# Side-chain replacements in a minibinder against a calcineurin-like phosphoesterase domain-containing protein from Bacillota

Target sequence: MPSEEEYNNARENLKKINFHVDYIITHTAPSETVYYLSTLHNLGIKNNCTEELVLTTFLDDIQRNTLYKHWYFGHFHTDLDLWRNQTAIFSSIRDLKTGKIIKIWDPYEGSTKKREERYDYRFHQ

Starting binder: QALSLFLVAIRIGDDGEARVSQLNPPDDDTPTLKVKGEIVAARVKPPSARSSSPRVVIRLDGETRVIALEDGRLVIRPATDADLRLDQ

Every structure and outcome here reflects a model's prediction of the interface, and none was measured in a laboratory.

## Mutant 1: Pro26Ala

Pro26Ala was level with the starting design, which remained the current lead. This binder loop proline had only brushed the target's helical Glu5, Glu6 and Asn9, and alanine brushed Asn9 alone. With so little packing at stake, the ring appeared dispensable in this pose.

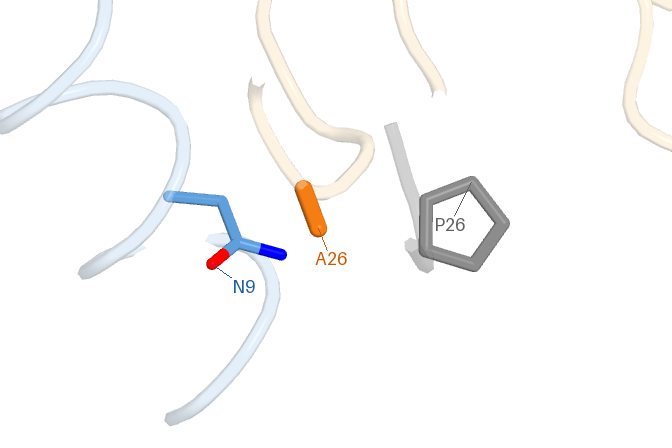
Pro26Ala beside target Asn9, with the old side chain gray, the new one orange and the target blue. Throughout, dashed lines are the polar contacts of just the one model drawn; the text counts only contacts that most of the models share.

## Mutant 2: Ala41Asn

The score did not separate Ala41Asn from the current lead. Alanine, on binder strand 4, had lain at the margin of target residues Ile93 to Leu96. The polar asparagine made no stable contact, so little was given up at this position and nothing gained.

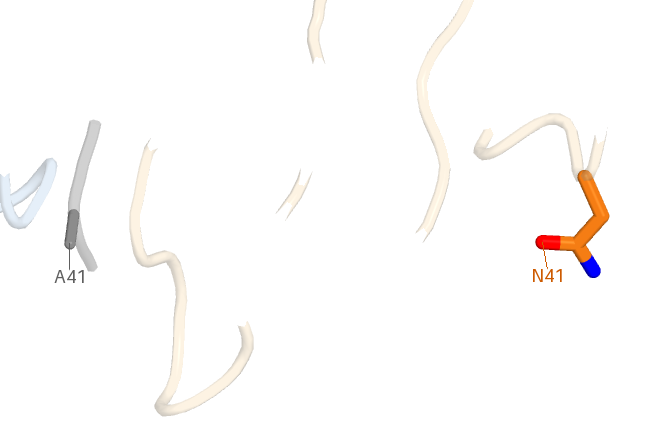
Ala41Asn, with no target residue near enough to be drawn.

## Mutant 3: Leu7Ala and Leu86Ser

Together, Leu7Ala and Leu86Ser left the score essentially unchanged. Binder Leu7, on strand 1, had rested against target Ile62, and loop residue Leu86 against target Ser91, Trp105 and Pro107. The smaller side chains surrendered that packing and the binder shifted, suggesting that neither leucine was essential.

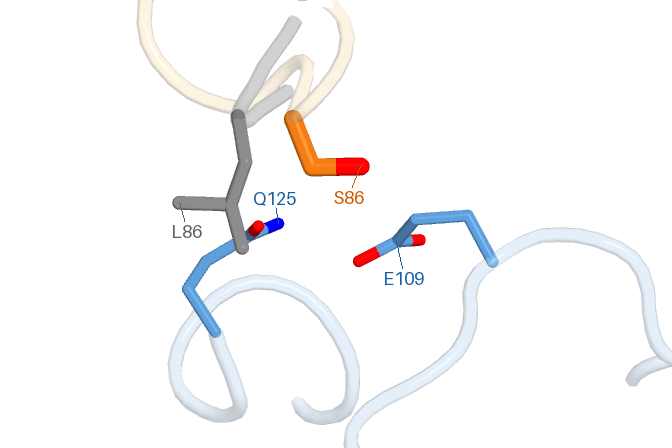
Leu86Ser with target Glu109 and Gln125.

## Mutant 4: Leu3Phe, Leu23Glu and Ala42Tyr

The combination of Leu3Phe, Leu23Glu and Ala42Tyr was inferior by the score. In a shifted pose, binder Phe3 packed against target Met1 and Pro2, and Tyr42 against target Ala10 and Asn13. However, the binder's Leu23 loop had made backbone hydrogen bonds to Ala10 and Asn13 and packed against target Asn13 and Leu14, whereas glutamate merely grazed Asn13. That loss may have outweighed the aromatic gains, although no replacement was tested alone.

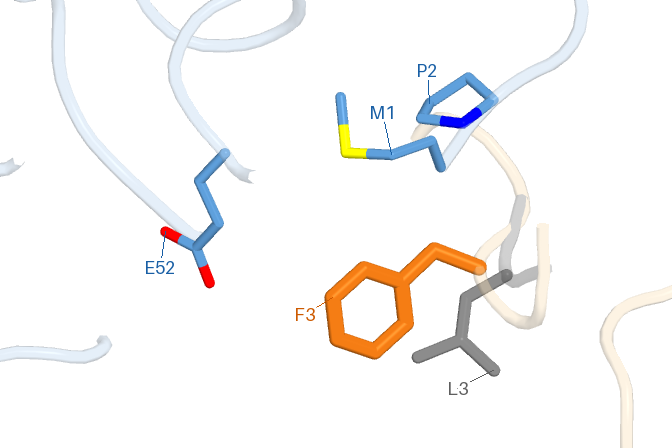
Leu3Phe with target Met1, Pro2 and Glu52.

## Mutant 5: Ile10Arg and Arg43Tyr

Ile10Arg with Arg43Tyr scored on a par with the current lead. Binder Ile10, on strand 1, had paired its backbone with target Asp22 and Tyr23 and packed against Tyr23 and Leu96. As the pose moved, arginine lay against target Ile17 and Val21 instead. Binder Tyr43 kept its predecessor's contact with target Ile89 and added Phe90, possibly offsetting the lost pairing.

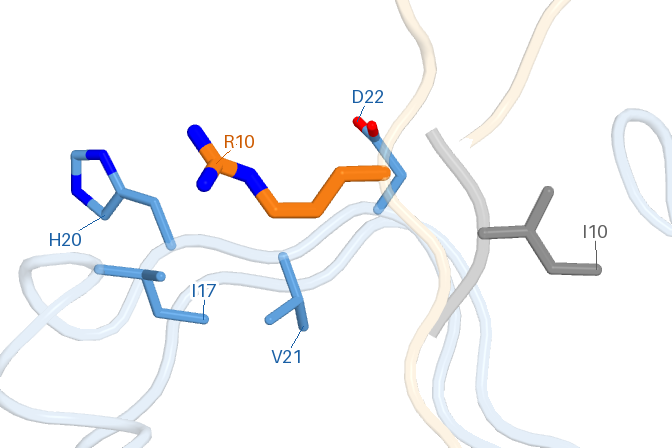
Ile10Arg with target Ile17, His20, Val21 and Asp22.

## Mutant 6: Thr30Pro and Ala41Ile

The mutant carrying Thr30Pro and Ala41Ile was superior by the score and became the current lead. Binder loop residue Thr30 had made no lasting contact, but proline met target Asn13 in the new pose. Where Ala41 had hardly reached the target, isoleucine packed against its Ile25, Tyr72 and Leu96 and formed a backbone hydrogen bond with Arg94.

A branched hydrocarbon suits both a strand and a nonpolar patch, which could explain why isoleucine engaged where asparagine had not. Its contribution could not be separated from the proline's.

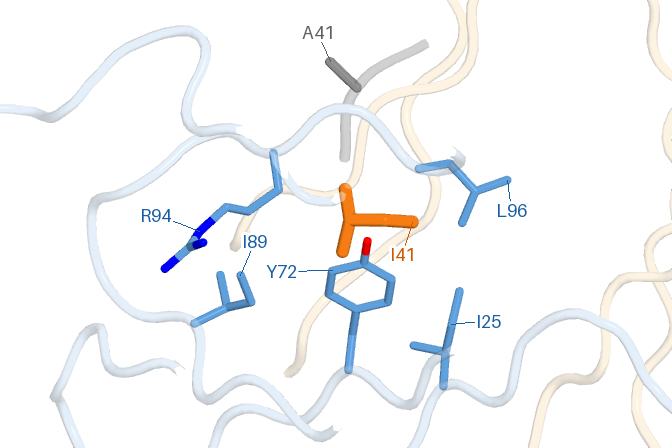
Ala41Ile with target Ile25, Tyr72, Ile89, Arg94 and Leu96.

## Mutant 7: Val40Asp

Val40Asp proved far superior by the score and was carried forward as the current lead. On binder strand 4, aspartate kept valine's contacts with target Ile93 and Ile102 but brought a negative charge near target Asp95, normally an unfavorable arrangement. The local contacts therefore did not explain the gain.

The accompanying shift in pose may have mattered more. Binder Ile41, Ala42 and Val44 gained packing against target Ile89, Phe123 and His27, respectively, although some other contacts were lost.

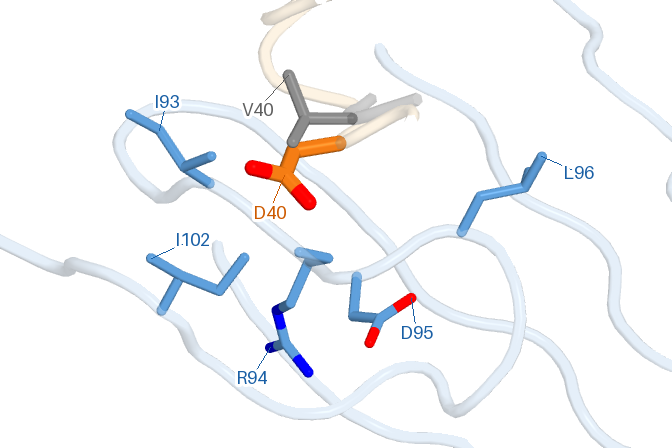
Val40Asp with target Ile93, Arg94, Asp95, Leu96 and Ile102.

## Mutant 8: Ala42Asn

By the score, Ala42Asn was far inferior to the current lead. Binder Ala42 had packed against target Phe123, while asparagine found no steady partner. The binder moved, losing contacts that included Asp40 with target Ile93 and the hydrogen bond from Arg43 to the backbone of target Phe90. A polar amide was probably difficult to accommodate on this nonpolar surface, unsettling the neighboring strand residues.

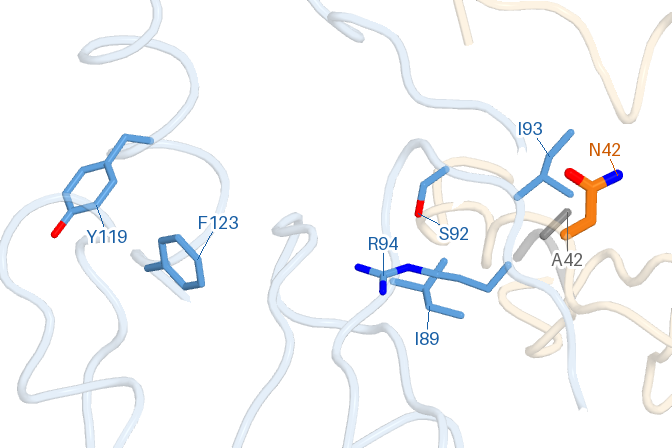
Ala42Asn with target Ile89, Ser92, Ile93, Arg94, Tyr119 and Phe123.

## Mutant 9: Pro26Ala, Ser52Pro and Leu86Pro

Three loop replacements, Pro26Ala, Ser52Pro and Leu86Pro, made no appreciable difference, and none was kept. Binder position 26 stayed in glancing contact and position 52 stayed clear of the target. Pro86 retained leucine's packing against target Pro107 but not Phe90. Elsewhere, contacts with target Phe123 gave way to others with Trp105, Phe73 and Gly74, apparently an even exchange.

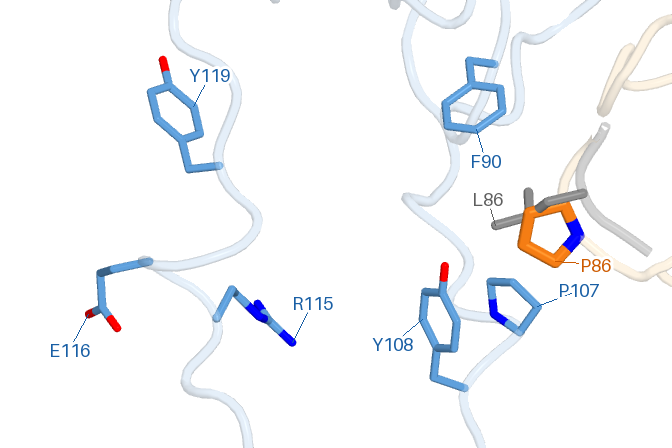
Leu86Pro with target Phe90, Pro107, Tyr108, Arg115, Glu116 and Tyr119.

## Mutant 10: Phe6Thr

Phe6Thr yielded a mutant far inferior by the score. Binder Phe6, in the loop before strand 1, had packed against target Thr26, but threonine only skimmed Ile25, Thr26 and His27. The pose changed, and binder Asn24 lost its hydrogen bond to target Glu6 while Val44 left target His27. The broad aromatic ring probably helped seat the binder in a way that a short polar side chain could not.

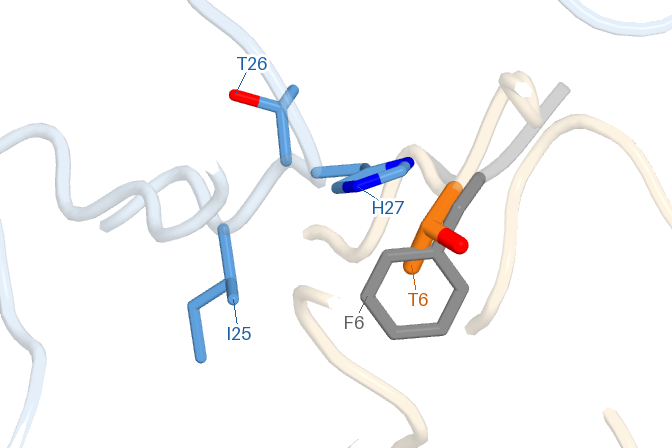
Phe6Thr with target Ile25, Thr26 and His27.

## Mutant 11: Arg59Gln

With Arg59Gln the score held about steady, and the current lead stood. Arginine and glutamine, on binder strand 5, both packed against target Ile93. Each has a stem of methylene groups, so the contact plausibly depended on those more than on a positive charge.

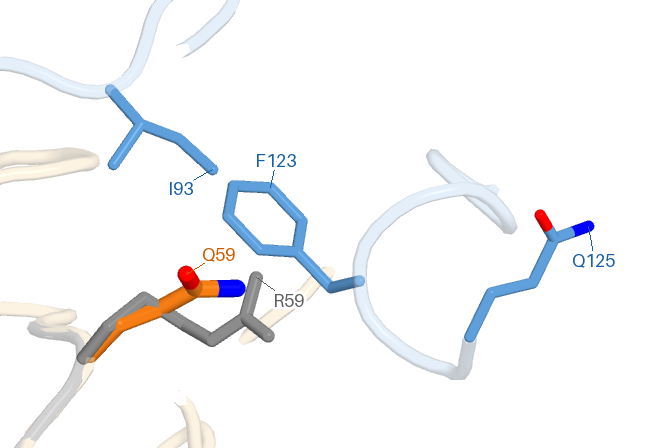
Arg59Gln with target Ile93, Phe123 and Gln125.

## Mutant 12: Ile41Val and Ala42Val

Ile41Val and Ala42Val jointly matched the current lead without displacing it. Binder Val41 preserved isoleucine's packing against target Tyr72, Ile89 and Leu96, along with the backbone bond to Arg94. Binder position 42 exchanged target Phe123 for Ile93. Compact nonpolar residues seemed acceptable at both sites, and the Phe123 contact appeared replaceable.

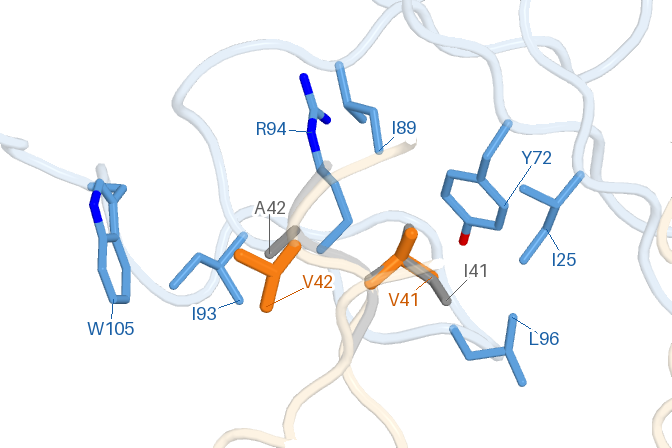
Ile41Val and Ala42Val with target Ile25, Tyr72, Ile89, Ile93, Arg94, Leu96 and Trp105.

## Mutant 13: Asp28Gln, Asp81Glu and Leu86Pro

Asp28Gln, Asp81Glu and Leu86Pro gave a design superior by the score, and all three loop replacements entered the current lead. Binder position 28 gave up a backbone hydrogen bond to target Lys16 and only brushed Asn9. Position 81 remained out of contact, and position 86 again kept target Pro107 while losing Phe90.

Binder Ala42 and Arg43 gained packing against target Ile93 and Trp105, respectively, as contacts with Phe123 disappeared. These changes offered no clear explanation, and Leu86Pro had already appeared in a neutral mutant, so no single replacement could be credited.

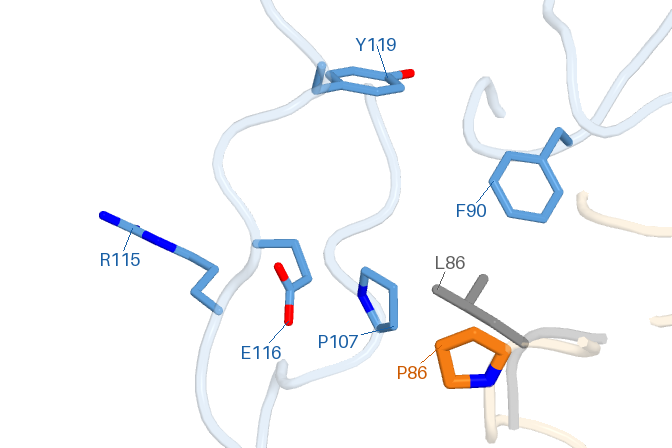
Leu86Pro with target Phe90, Pro107, Arg115, Glu116 and Tyr119.

## Mutant 14: Pro26Ala

In this background, Pro26Ala was inferior by the score. Binder Pro26 now packed against target Glu5 and Glu6, whereas alanine made only faint contact with Glu5 and Asn9. The replacement had been tolerated when proline scarcely met the helix, suggesting that the ring mattered once the loop brought it against the surface.

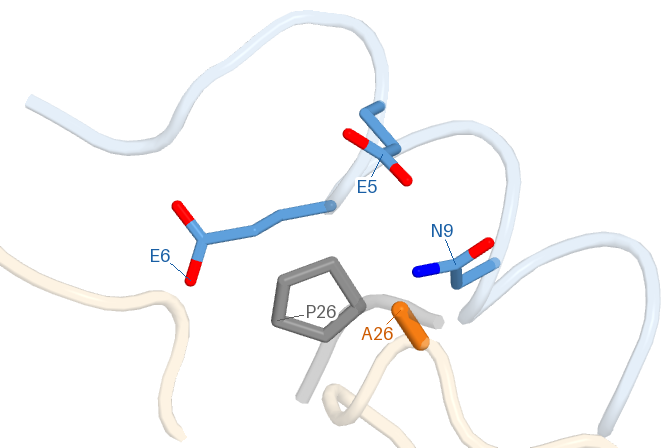
Pro26Ala with target Glu5, Glu6 and Asn9.

## Mutant 15: Val56Ile

Val56Ile tied with the current lead and was not retained. Both branched side chains, on binder strand 5, packed against target Ile25. The additional carbon fitted but reached no new partner.

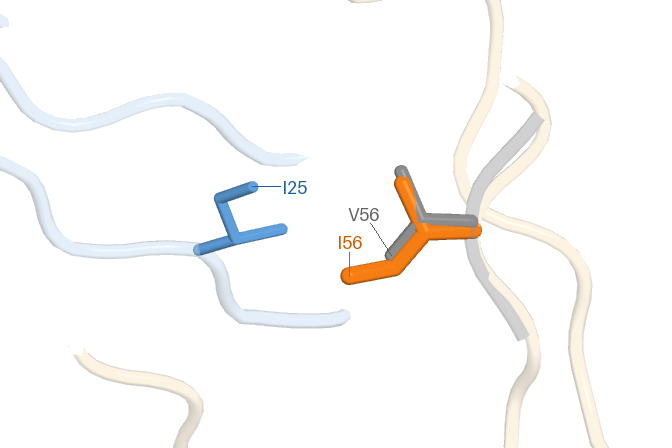
Val56Ile with target Ile25.

## Mutant 16: Asp27Pro and Ala42Val

Neither gain nor loss in score followed from Asp27Pro and Ala42Val. Binder loop position 27 only grazed target Asn9, before and after. Val42 kept alanine's contact with target Ile93 and reached Trp105, but binder Arg43 lost its own Trp105 contact. A new salt bridge between binder Asp29 and target Lys16 brought no evident net benefit.

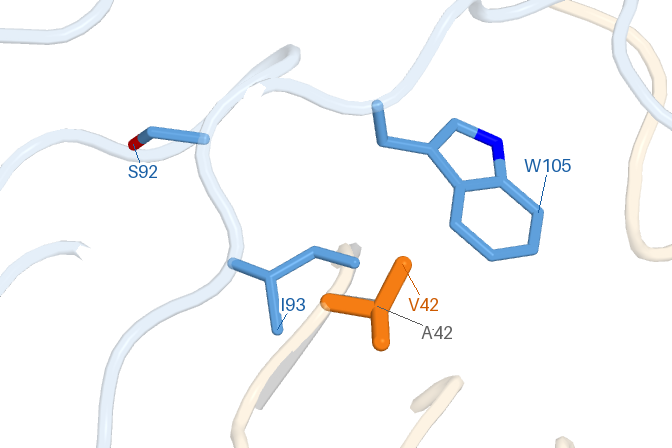
Ala42Val with target Ser92, Ile93 and Trp105.

## The resulting design and the target's preferences

Mutant 13 was the best design overall, far superior to the start by the score and with a confidently predicted interface. It carried Asp28Gln, Thr30Pro, Val40Asp, Ala41Ile, Asp81Glu and Leu86Pro.

Final binder: QALSLFLVAIRIGDDGEARVSQLNPPDQDPPTLKVKGEIDIARVKPPSARSSSPRVVIRLDGETRVIALEDGRLVIRPATEADLRPDQ

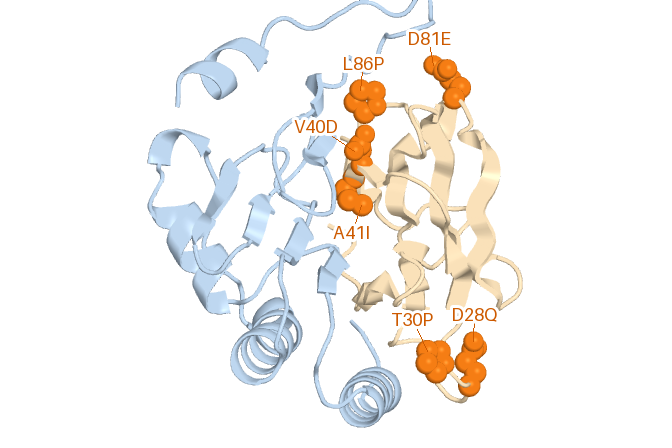
The final complex, with the target pale blue, the binder pale orange and side chains that differ from the start as orange spheres.

The predictions favored two binder strands joined to the target by backbone hydrogen bonds and flanked by nonpolar packing. Binder Val8, Ile10 and Ile12 followed the target strand from Asp22 to Ile25, while Ile39 and Ile41 paired with target Leu96 and Arg94. Isoleucine or valine suited binder position 41, against target Tyr72, Ile89 and Leu96, and position 56, against target Ile25. Alanine or valine suited position 42. Aspartate was strongly favored over valine at position 40, despite nearby target Asp95 and for reasons that remained unclear.

In the binder's loops, the predictions favored an aromatic ring at position 6, against target Thr26 and His27, and proline at 26 once it met target Glu5 and Glu6. Binder Leu5, Leu23 and Pro30 also lay against the target's helices, though their individual worth was not established. The clearest replacements to avoid were the polar threonine at 6 and asparagine at 42, followed by alanine at 26 in the final pose and the combination of Phe3, Glu23 and Tyr42.